The target is the Spo0E like sporulation regulatory protein from Jiangella.

Target sequence: MLSHPLTAKIRRVDDTLRTLVERRGHSDDPADVLQATETIDHWLDERLALMKTRDGGTDLATSDRRR

Starting nanobody, numbered sequentially along the chain: EVQLVESGGGLVQPGGSLRLSCAASGFTDSTETSIHWVRRAPGKGEELVARINLDQGTTYYADSVKGRFTISADISKNTAYLQMNSLRVEDTAVYYCARIDLYNDDSDGLYSKLHWGQGTLVTVSS

Computed backbone of the complex, before any changes:
């Protein structure tokens, strides 16, 4: 198991996104749908930031940007 | 596999305008997609400039660009745009688009993929 430490953080973000997407899909309340959408958007932004940190967050390391 | 191509960068005078494009090709069977514009200025780290959720239509803008930049998308062309107006010297940077696709697999659950473009240079100078 030679996974990068940020891989675990990224997986937890994806697990959170799954829960939010499912909850939003089952809600009939527009306020709950809006709140879930805002929270999903936050975690999408965070996922990008984690990948930037892993792939380009240090000047001393070259990272593969492919996924 | 999704490929992203940025275009629209160039040299412009302060106060000018540019429109950046981020065209995606390849597989698009995602359940939800967001497009981010990120910039890297000389000597600075990366800054999230704007984001659009293609499915919900929600947007985000950094305070530094709010009121001057507009993110949009044409779903039929699989392309996102960043309209940059009232450009300033401090907007000089390489602009990258990043696309996050969420996939829902009945067996594996939801997962995401991140794709980056190679960047397009915007220079704002007299």
């Amino acid at each position: 198991m030679l996974s990068h430490p940020l891989t675990a953080k990224i997986r937890r973000v994806d697990d959170t996104l799954r829960t939010l997407v499912e909850r939003r899909g089952h809600s009939d309340d527009p306020a709950d749908v809006l709140q879930a959408t805002e929270t999903i958007d936050h975690w999408l932004d965070e996922r990008l930031a984690l990948m930037k940190t892993r792939d380009g967050g240090t000047d001393l390391a070259t990272s593969d940007r492919r996924r | 596999e999704v490929q992203l191509v940025e275009s629209g960068g160039g040299l412009v005078q302060p106060g000018g305008s540019l429109r950046l494009s981020c065209a995606a090709s390849g597989f698009t069977d995602s359940t939800e997609t967001s497009i981010h514009w990120v910039r890297r200025a000389p000597g600075k780290g990366e800054e999230l400039v704007a984001r659009i959720n293609l499915d919900q239509g929600t947007t985000y803008y950094a305070d530094s660009v709010k009121g001057r930049f507009t993110i949009s998308a044409d779903i039929s062309k699989n392309t996102a745009y960043l309209q940059m107006n009232s450009l300033r010297v401090e907007d000089t940077a390489v602009y990258y688009c990043a696309r996050i696709d969420l996939y829902n697999d009945d067996s594996d659950g939801l997962y995401s993929k991140l794709h980056w473009g190679q960047g397009t240079l915007v220079t704002v100078s007299s």

All structures and binding outcomes here are computed predictions, and none has been measured.

## Candidate 1

Problem: The starting nanobody is the working design, and with no reliable pose on the target, it has no contacts to assign. What does the replacement Asn53→Tyr in its CDR2 do?

Solution: The candidate is predicted to bind worse and is set aside. It also lacks a reliable pose, so no contact explains the cost of the aromatic ring.

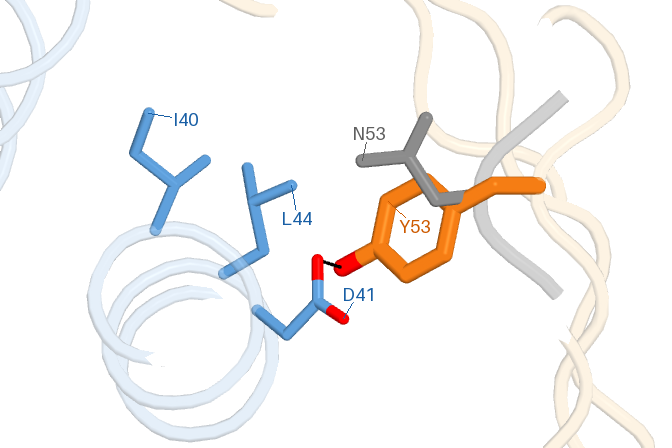
Asn53→Tyr, with the old side chain in gray, the new one in orange, and target Ile40, Asp41 and Leu44 in blue. Only one of the repeated predictions is pictured each time, with dashes for its possible hydrogen bonds; the text follows the consensus of the predictions, so the two can differ.

## Candidate 2

Problem: Leu110→Tyr and Tyr111→Phe alter neighbors in CDR3, neither with a known partner. How does the pair fare?

Solution: Predicted binding is worse, and neither replacement is kept. One position gains a phenol ring and the other loses a hydroxyl, but the pose stays uncertain and their effects cannot be separated.

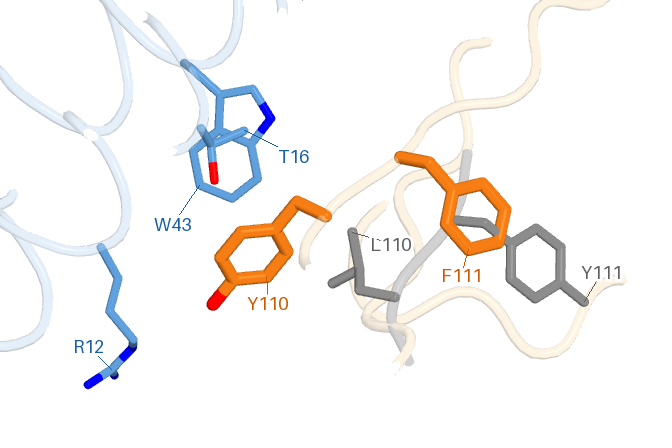
Leu110→Tyr and Tyr111→Phe with target Arg12, Thr16 and Trp43, the old binder laid onto the new pose.

## Candidate 3

Problem: Asn53→Arg puts a long, positive side chain at a CDR2 position whose contacts are undefined. What follows?

Solution: This nanobody is predicted to bind worse, so it is dropped. It cannot be placed reliably on the target, which leaves the reason open.

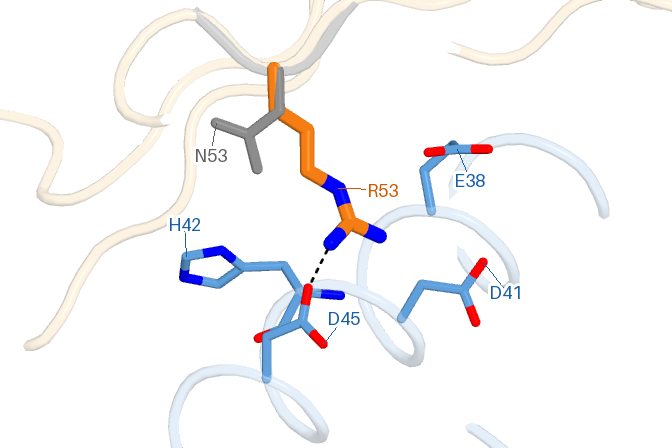
Asn53→Arg with target Glu38, Asp41, His42 and Asp45, the old binder laid onto the new pose.

## Candidate 4

Problem: Thr58→Lys adds charge to CDR2, and Leu114→Trp adds bulk to CDR3. Neither old residue has established contacts. What is their joint effect?

Solution: The model predicts worse binding, and the working design stands. With no dependable pose and both changes made together, neither can be singled out.

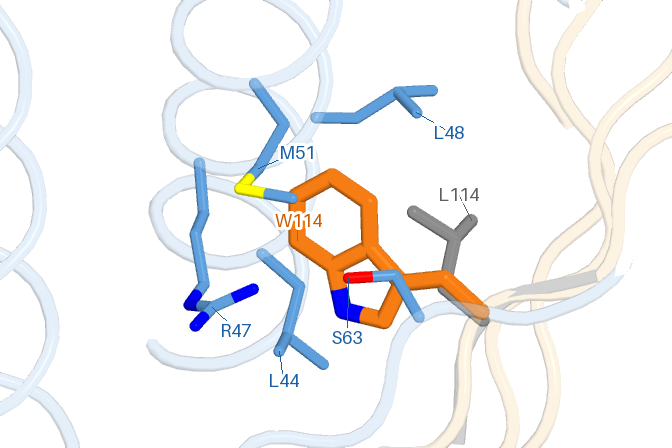
Leu114→Trp with target Leu44, Arg47, Leu48 and Met51, the old binder laid onto the new pose.

## Candidate 5

Problem: Ala98→Tyr enlarges a small residue, with no assigned partner, at the base of CDR3. Does size matter here?

Solution: The candidate is predicted to bind about as well as the working design, which keeps its alanine. The pose remains unresolved, so the ring has no identifiable role.

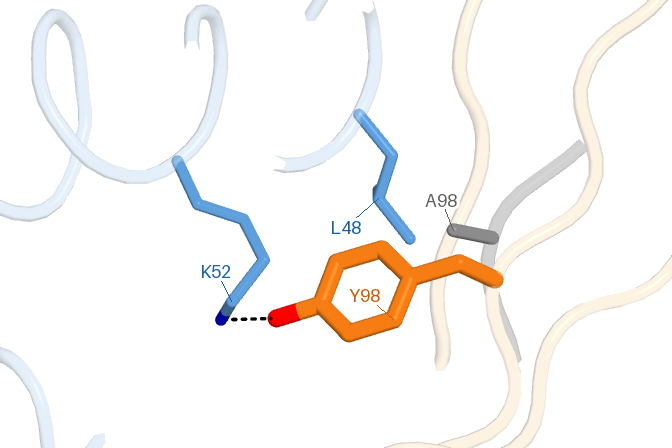
Ala98→Tyr with target Leu48 and Lys52.

## Candidate 6

Problem: Asn53→Arg in CDR2 now accompanies Leu102→Phe in CDR3. What the old residues touch is unknown. How does the combination compare?

Solution: Predicted binding is essentially unchanged, and the pair is not carried forward. Contacts do appear: binder Arg53 forms salt bridges with target Asp41 and Asp45 and rests against target His42, while binder Phe102 meets target Thr39, His42 and Trp43. Since the arginine alone is unfavorable, the phenylalanine may offset its cost through aromatic packing.

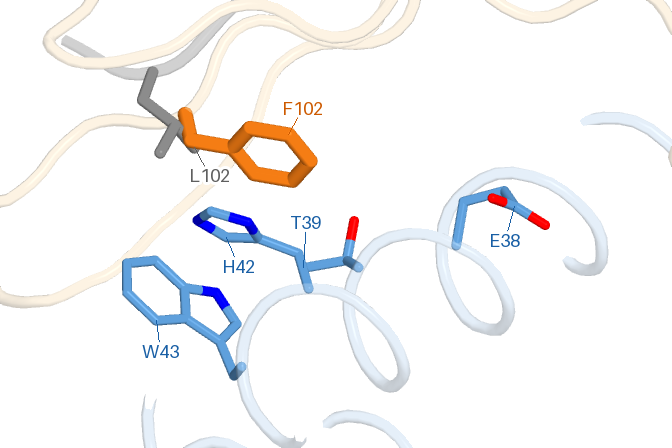
Leu102→Phe with target Glu38, Thr39, His42 and Trp43, the old binder laid onto the new pose.

## Candidate 7

Problem: Ile100→Leu moves a side-chain branch in CDR3, where the isoleucine has no defined contacts. Are the two isomers interchangeable?

Solution: The leucine version is predicted to bind worse, so isoleucine stays. Shape may matter, but there is no trustworthy pose to show how.

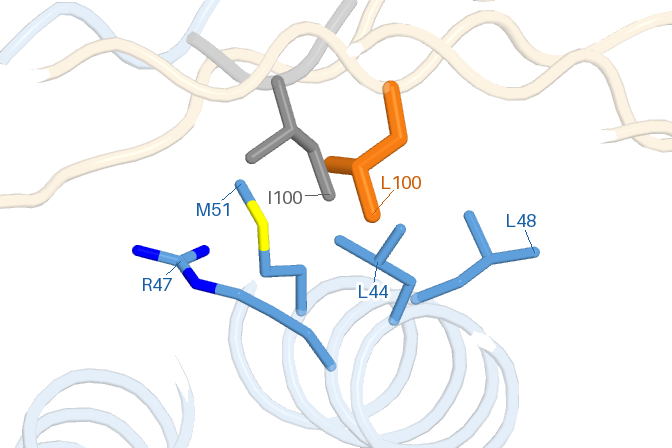
Ile100→Leu with target Leu44, Arg47, Leu48 and Met51.

## Candidate 8

Problem: Glu32→Gln removes a negative charge from CDR1 while preserving size. The glutamate has no identified partner. What happens?

Solution: Binding is expected to be worse, and the glutamate remains. The charge may be useful, though the unsettled pose cannot confirm this.

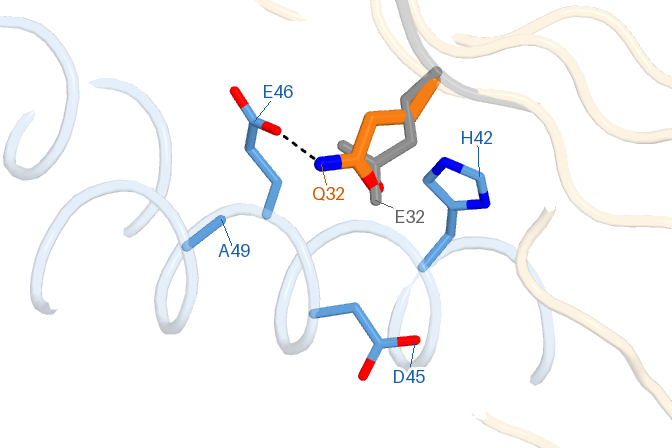
Glu32→Gln with target His42, Asp45, Glu46 and Ala49, the old binder laid onto the new pose.

## Candidate 9

Problem: Leu114→Val shortens a hydrophobic CDR3 side chain whose contacts are undefined. How does the nanobody respond?

Solution: It is predicted to bind far better, and this candidate becomes the working design. The pose is now defined, with binder Val114 against target Arg47, whose side chain has a nonpolar stem. A compact, beta-branched residue plausibly fits where leucine crowds. That agrees with the tryptophan in candidate 4, although it was not tested alone.

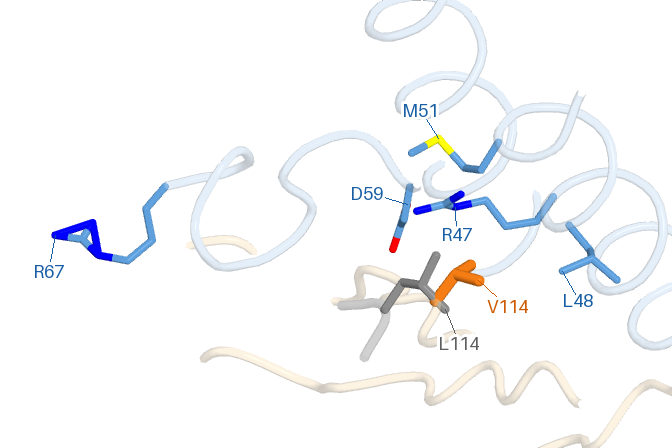
Leu114→Val with target Arg47, Leu48, Met51, Asp59 and Arg67.

## Candidate 10

Problem: Ile100→Leu and Ser112→Asp both alter CDR3. The isoleucine lies against target Leu44, Arg47 and Leu48. The serine hydrogen-bonds to target Asp14 and Arg47, leans on that arginine, and also has a backbone bond to the aspartate. What results?

Solution: The pair is predicted to bind far worse and is discarded. The defined pose disappears. The new carboxylate could repel target Asp14, and leucine was already unfavorable in candidate 7, so both replacements may contribute.

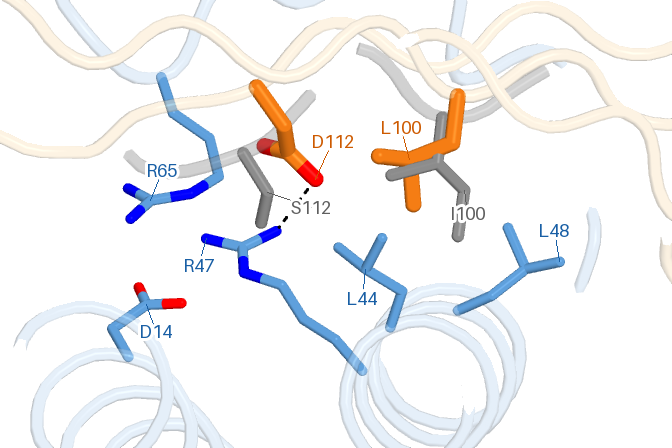
Ile100→Leu and Ser112→Asp with target Asp14, Leu44, Arg47, Leu48 and Arg65.

## Candidate 11

Problem: Asp29→Ser removes a charge from a CDR1 residue that makes no persistent contact with the target. What is the effect?

Solution: The candidate is predicted to bind better, so Ser29 joins Val114 in the working design. The serine finds no lasting partner either, and binder Asp108 loses a backbone hydrogen bond to target Arg18. The contacts do not explain the gain, which may be an indirect effect of loop shape or charge.

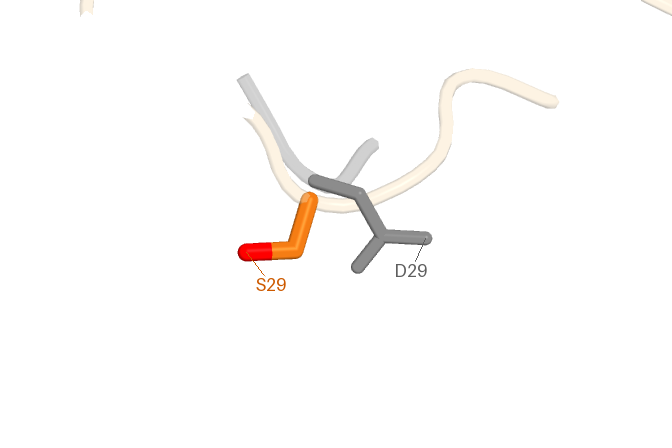
Asp29→Ser, with no target residue close enough to draw.

## Candidate 12

Problem: Tyr111→Phe takes the hydroxyl off a CDR3 ring that rests on target Arg66. How does this compare with the working design?

Solution: Predicted binding is far worse, and tyrosine is retained. The phenylalanine lies against target Arg67 instead, and binder Val114 loses a contact with target Met51. The hydroxyl may help orient the ring beside the target's polar loop, thereby positioning nearby CDR3 residues.

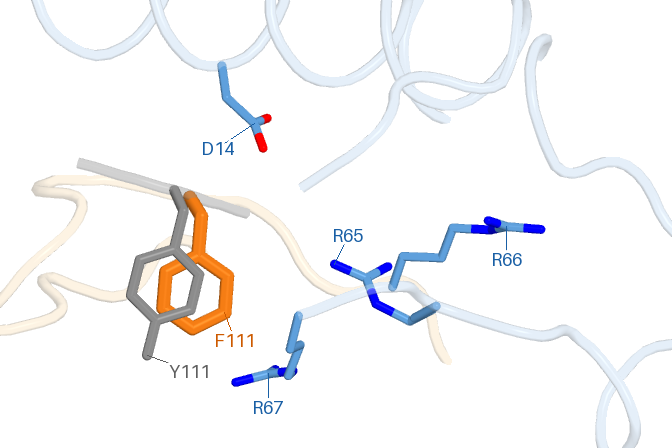
Tyr111→Phe with target Asp14, Arg65, Arg66 and Arg67.

## Candidate 13

Problem: Binder Arg51 in CDR2 sits against target Asp41 and forms salt bridges with both it and target Asp45. What does Arg51→Ser do?

Solution: The serine variant is predicted to bind far worse and is rejected. It has no reliable pose. The two aspartates lie about a helical turn apart, and a short, neutral side chain probably can neither span them nor balance their charge.

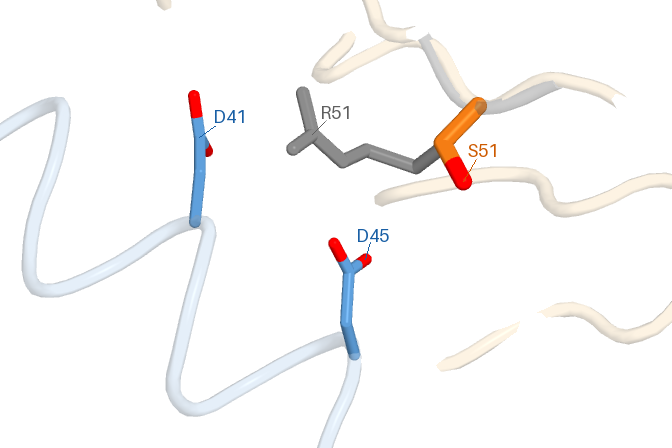
Arg51→Ser with target Asp41 and Asp45, the variant laid onto the earlier design's pose.

## Candidate 14

Problem: In the working design, Asn53 of CDR2 hydrogen-bonds to target Asp41. How does Asn53→Arg fare in this setting?

Solution: The model predicts far worse binding, so asparagine stays. The nanobody's placement becomes uncertain. Binder Arg51 already pairs with that aspartate, and there may be no room for another large residue. Crowding would also fit candidates 1 and 3, while the arginine in candidate 6 may be accommodated by a different pose.

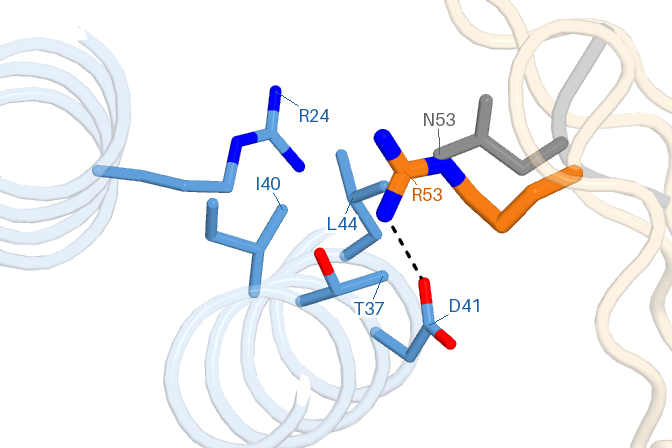
Asn53→Arg with target Arg24, Thr37, Ile40, Asp41 and Leu44.

## Candidate 15

Problem: Asp105→Met and Tyr111→Asp come together in CDR3. The old aspartate has no consistent partner, while the tyrosine touches target Arg66. What is the outcome?

Solution: This candidate is predicted to bind far worse, and the working design is unchanged. No dependable pose survives. Losing the tyrosine is a plausible cause, given candidate 12, but the methionine's share is unknown.

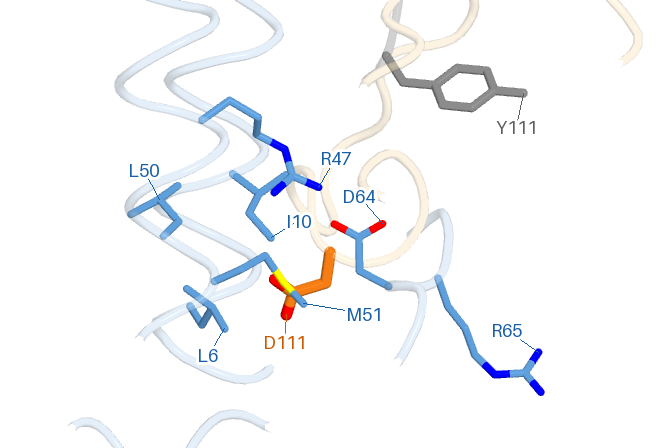
Tyr111→Asp with target Leu6, Ile10, Arg47, Leu50, Met51, Asp64 and Arg65, the variant laid onto the earlier design's pose.

## Candidate 16

Problem: Gln56→Trp changes a CDR2 residue that lies against target Thr37, and Asp108→Glu lengthens a CDR3 residue that only grazes target Arg18 and Arg66. What do they do together?

Solution: The nanobody is predicted to bind better, and both replacements enter the working design. Binder Trp56 covers target Arg24, Val33 and Thr37, while binder Glu108 makes a backbone hydrogen bond to target Arg18. The broad indole probably buries more nonpolar surface, and the bond may steady CDR3, but neither replacement can take the credit alone.

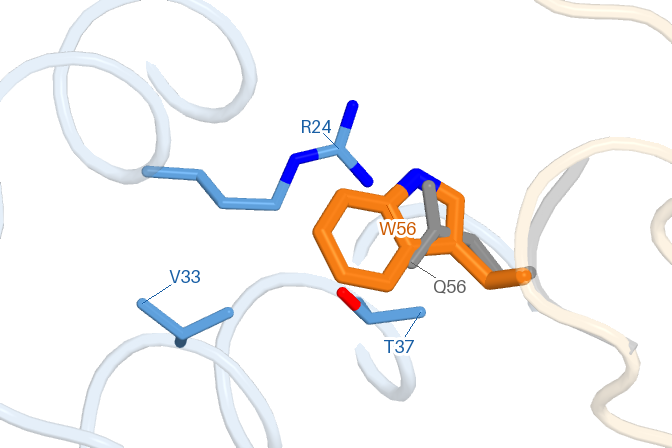
Gln56→Trp with target Arg24, Val33 and Thr37.

## Candidate 17

Problem: Gly109→Arg adds a long, charged side chain where CDR3 just brushes target Arg18. How does predicted binding respond?

Solution: It stays about the same, and the working design keeps its glycine. Binder Arg109 gains a salt bridge with target Asp15, but binder Glu108 and Leu110 lose their backbone hydrogen bonds to target Arg18. The gain and losses plausibly cancel.

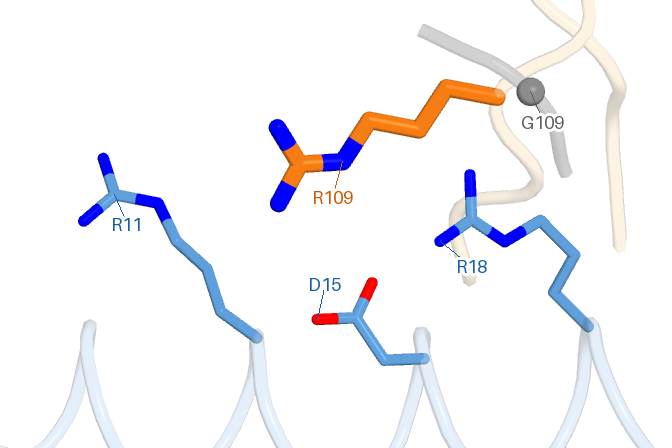
Gly109→Arg with target Arg11, Asp15 and Arg18.

## What the target wants

The best design overall is candidate 16, carrying Asp29→Ser, Gln56→Trp, Asp108→Glu and Leu114→Val. It is predicted to bind far better than the start, through an interface modelled with moderate confidence.

Final sequence: EVQLVESGGGLVQPGGSLRLSCAASGFTSSTETSIHWVRRAPGKGEELVARINLDWGTTYYADSVKGRFTISADISKNTAYLQMNSLRVEDTAVYYCARIDLYNDDSEGLYSKVHWGQGTLVTVSS

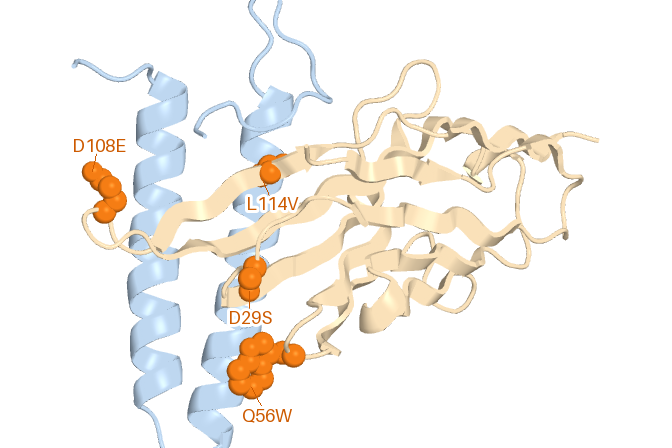
The whole final complex, with the target in pale blue, the binder in pale orange, and side chains that differ from the start as orange spheres.

The predictions favor closely fitted hydrophobic residues against the helical patch of target Leu44, Arg47, Leu48 and Met51. Binder Ala98, Ile100, Leu102, Val114 and framework Trp116 cover it, with the clearest support for valine at 114 and isoleucine at 100.

Target Asp41 and Asp45 call for a positive charge surrounded by modest polar groups: binder Arg51 bridges both, while binder His36, Asn53 and Thr58 supply hydrogen bonds. Nearby, binder Glu32 pairs with target Arg24, and a broad aromatic appears to suit binder position 56, although it was tested only alongside Asp108→Glu.

Along CDR3, the models favor keeping the backbone bonds from binder positions 108 and 110 to target Arg18. They also favor tyrosine at binder position 111 against target Arg66 and Arg67, and a small hydrogen-bonding residue at 112 for target Asp14 and Arg47. Away from the contacts, serine is preferred to aspartate at binder position 29.

In the binder, the predictions argue against bulk at 53 or 114, removing the charge at 32 or 51, and replacing Tyr111, even with phenylalanine. An acid at 112 is also suspect, and a new salt bridge may bring no net gain if it costs existing backbone bonds.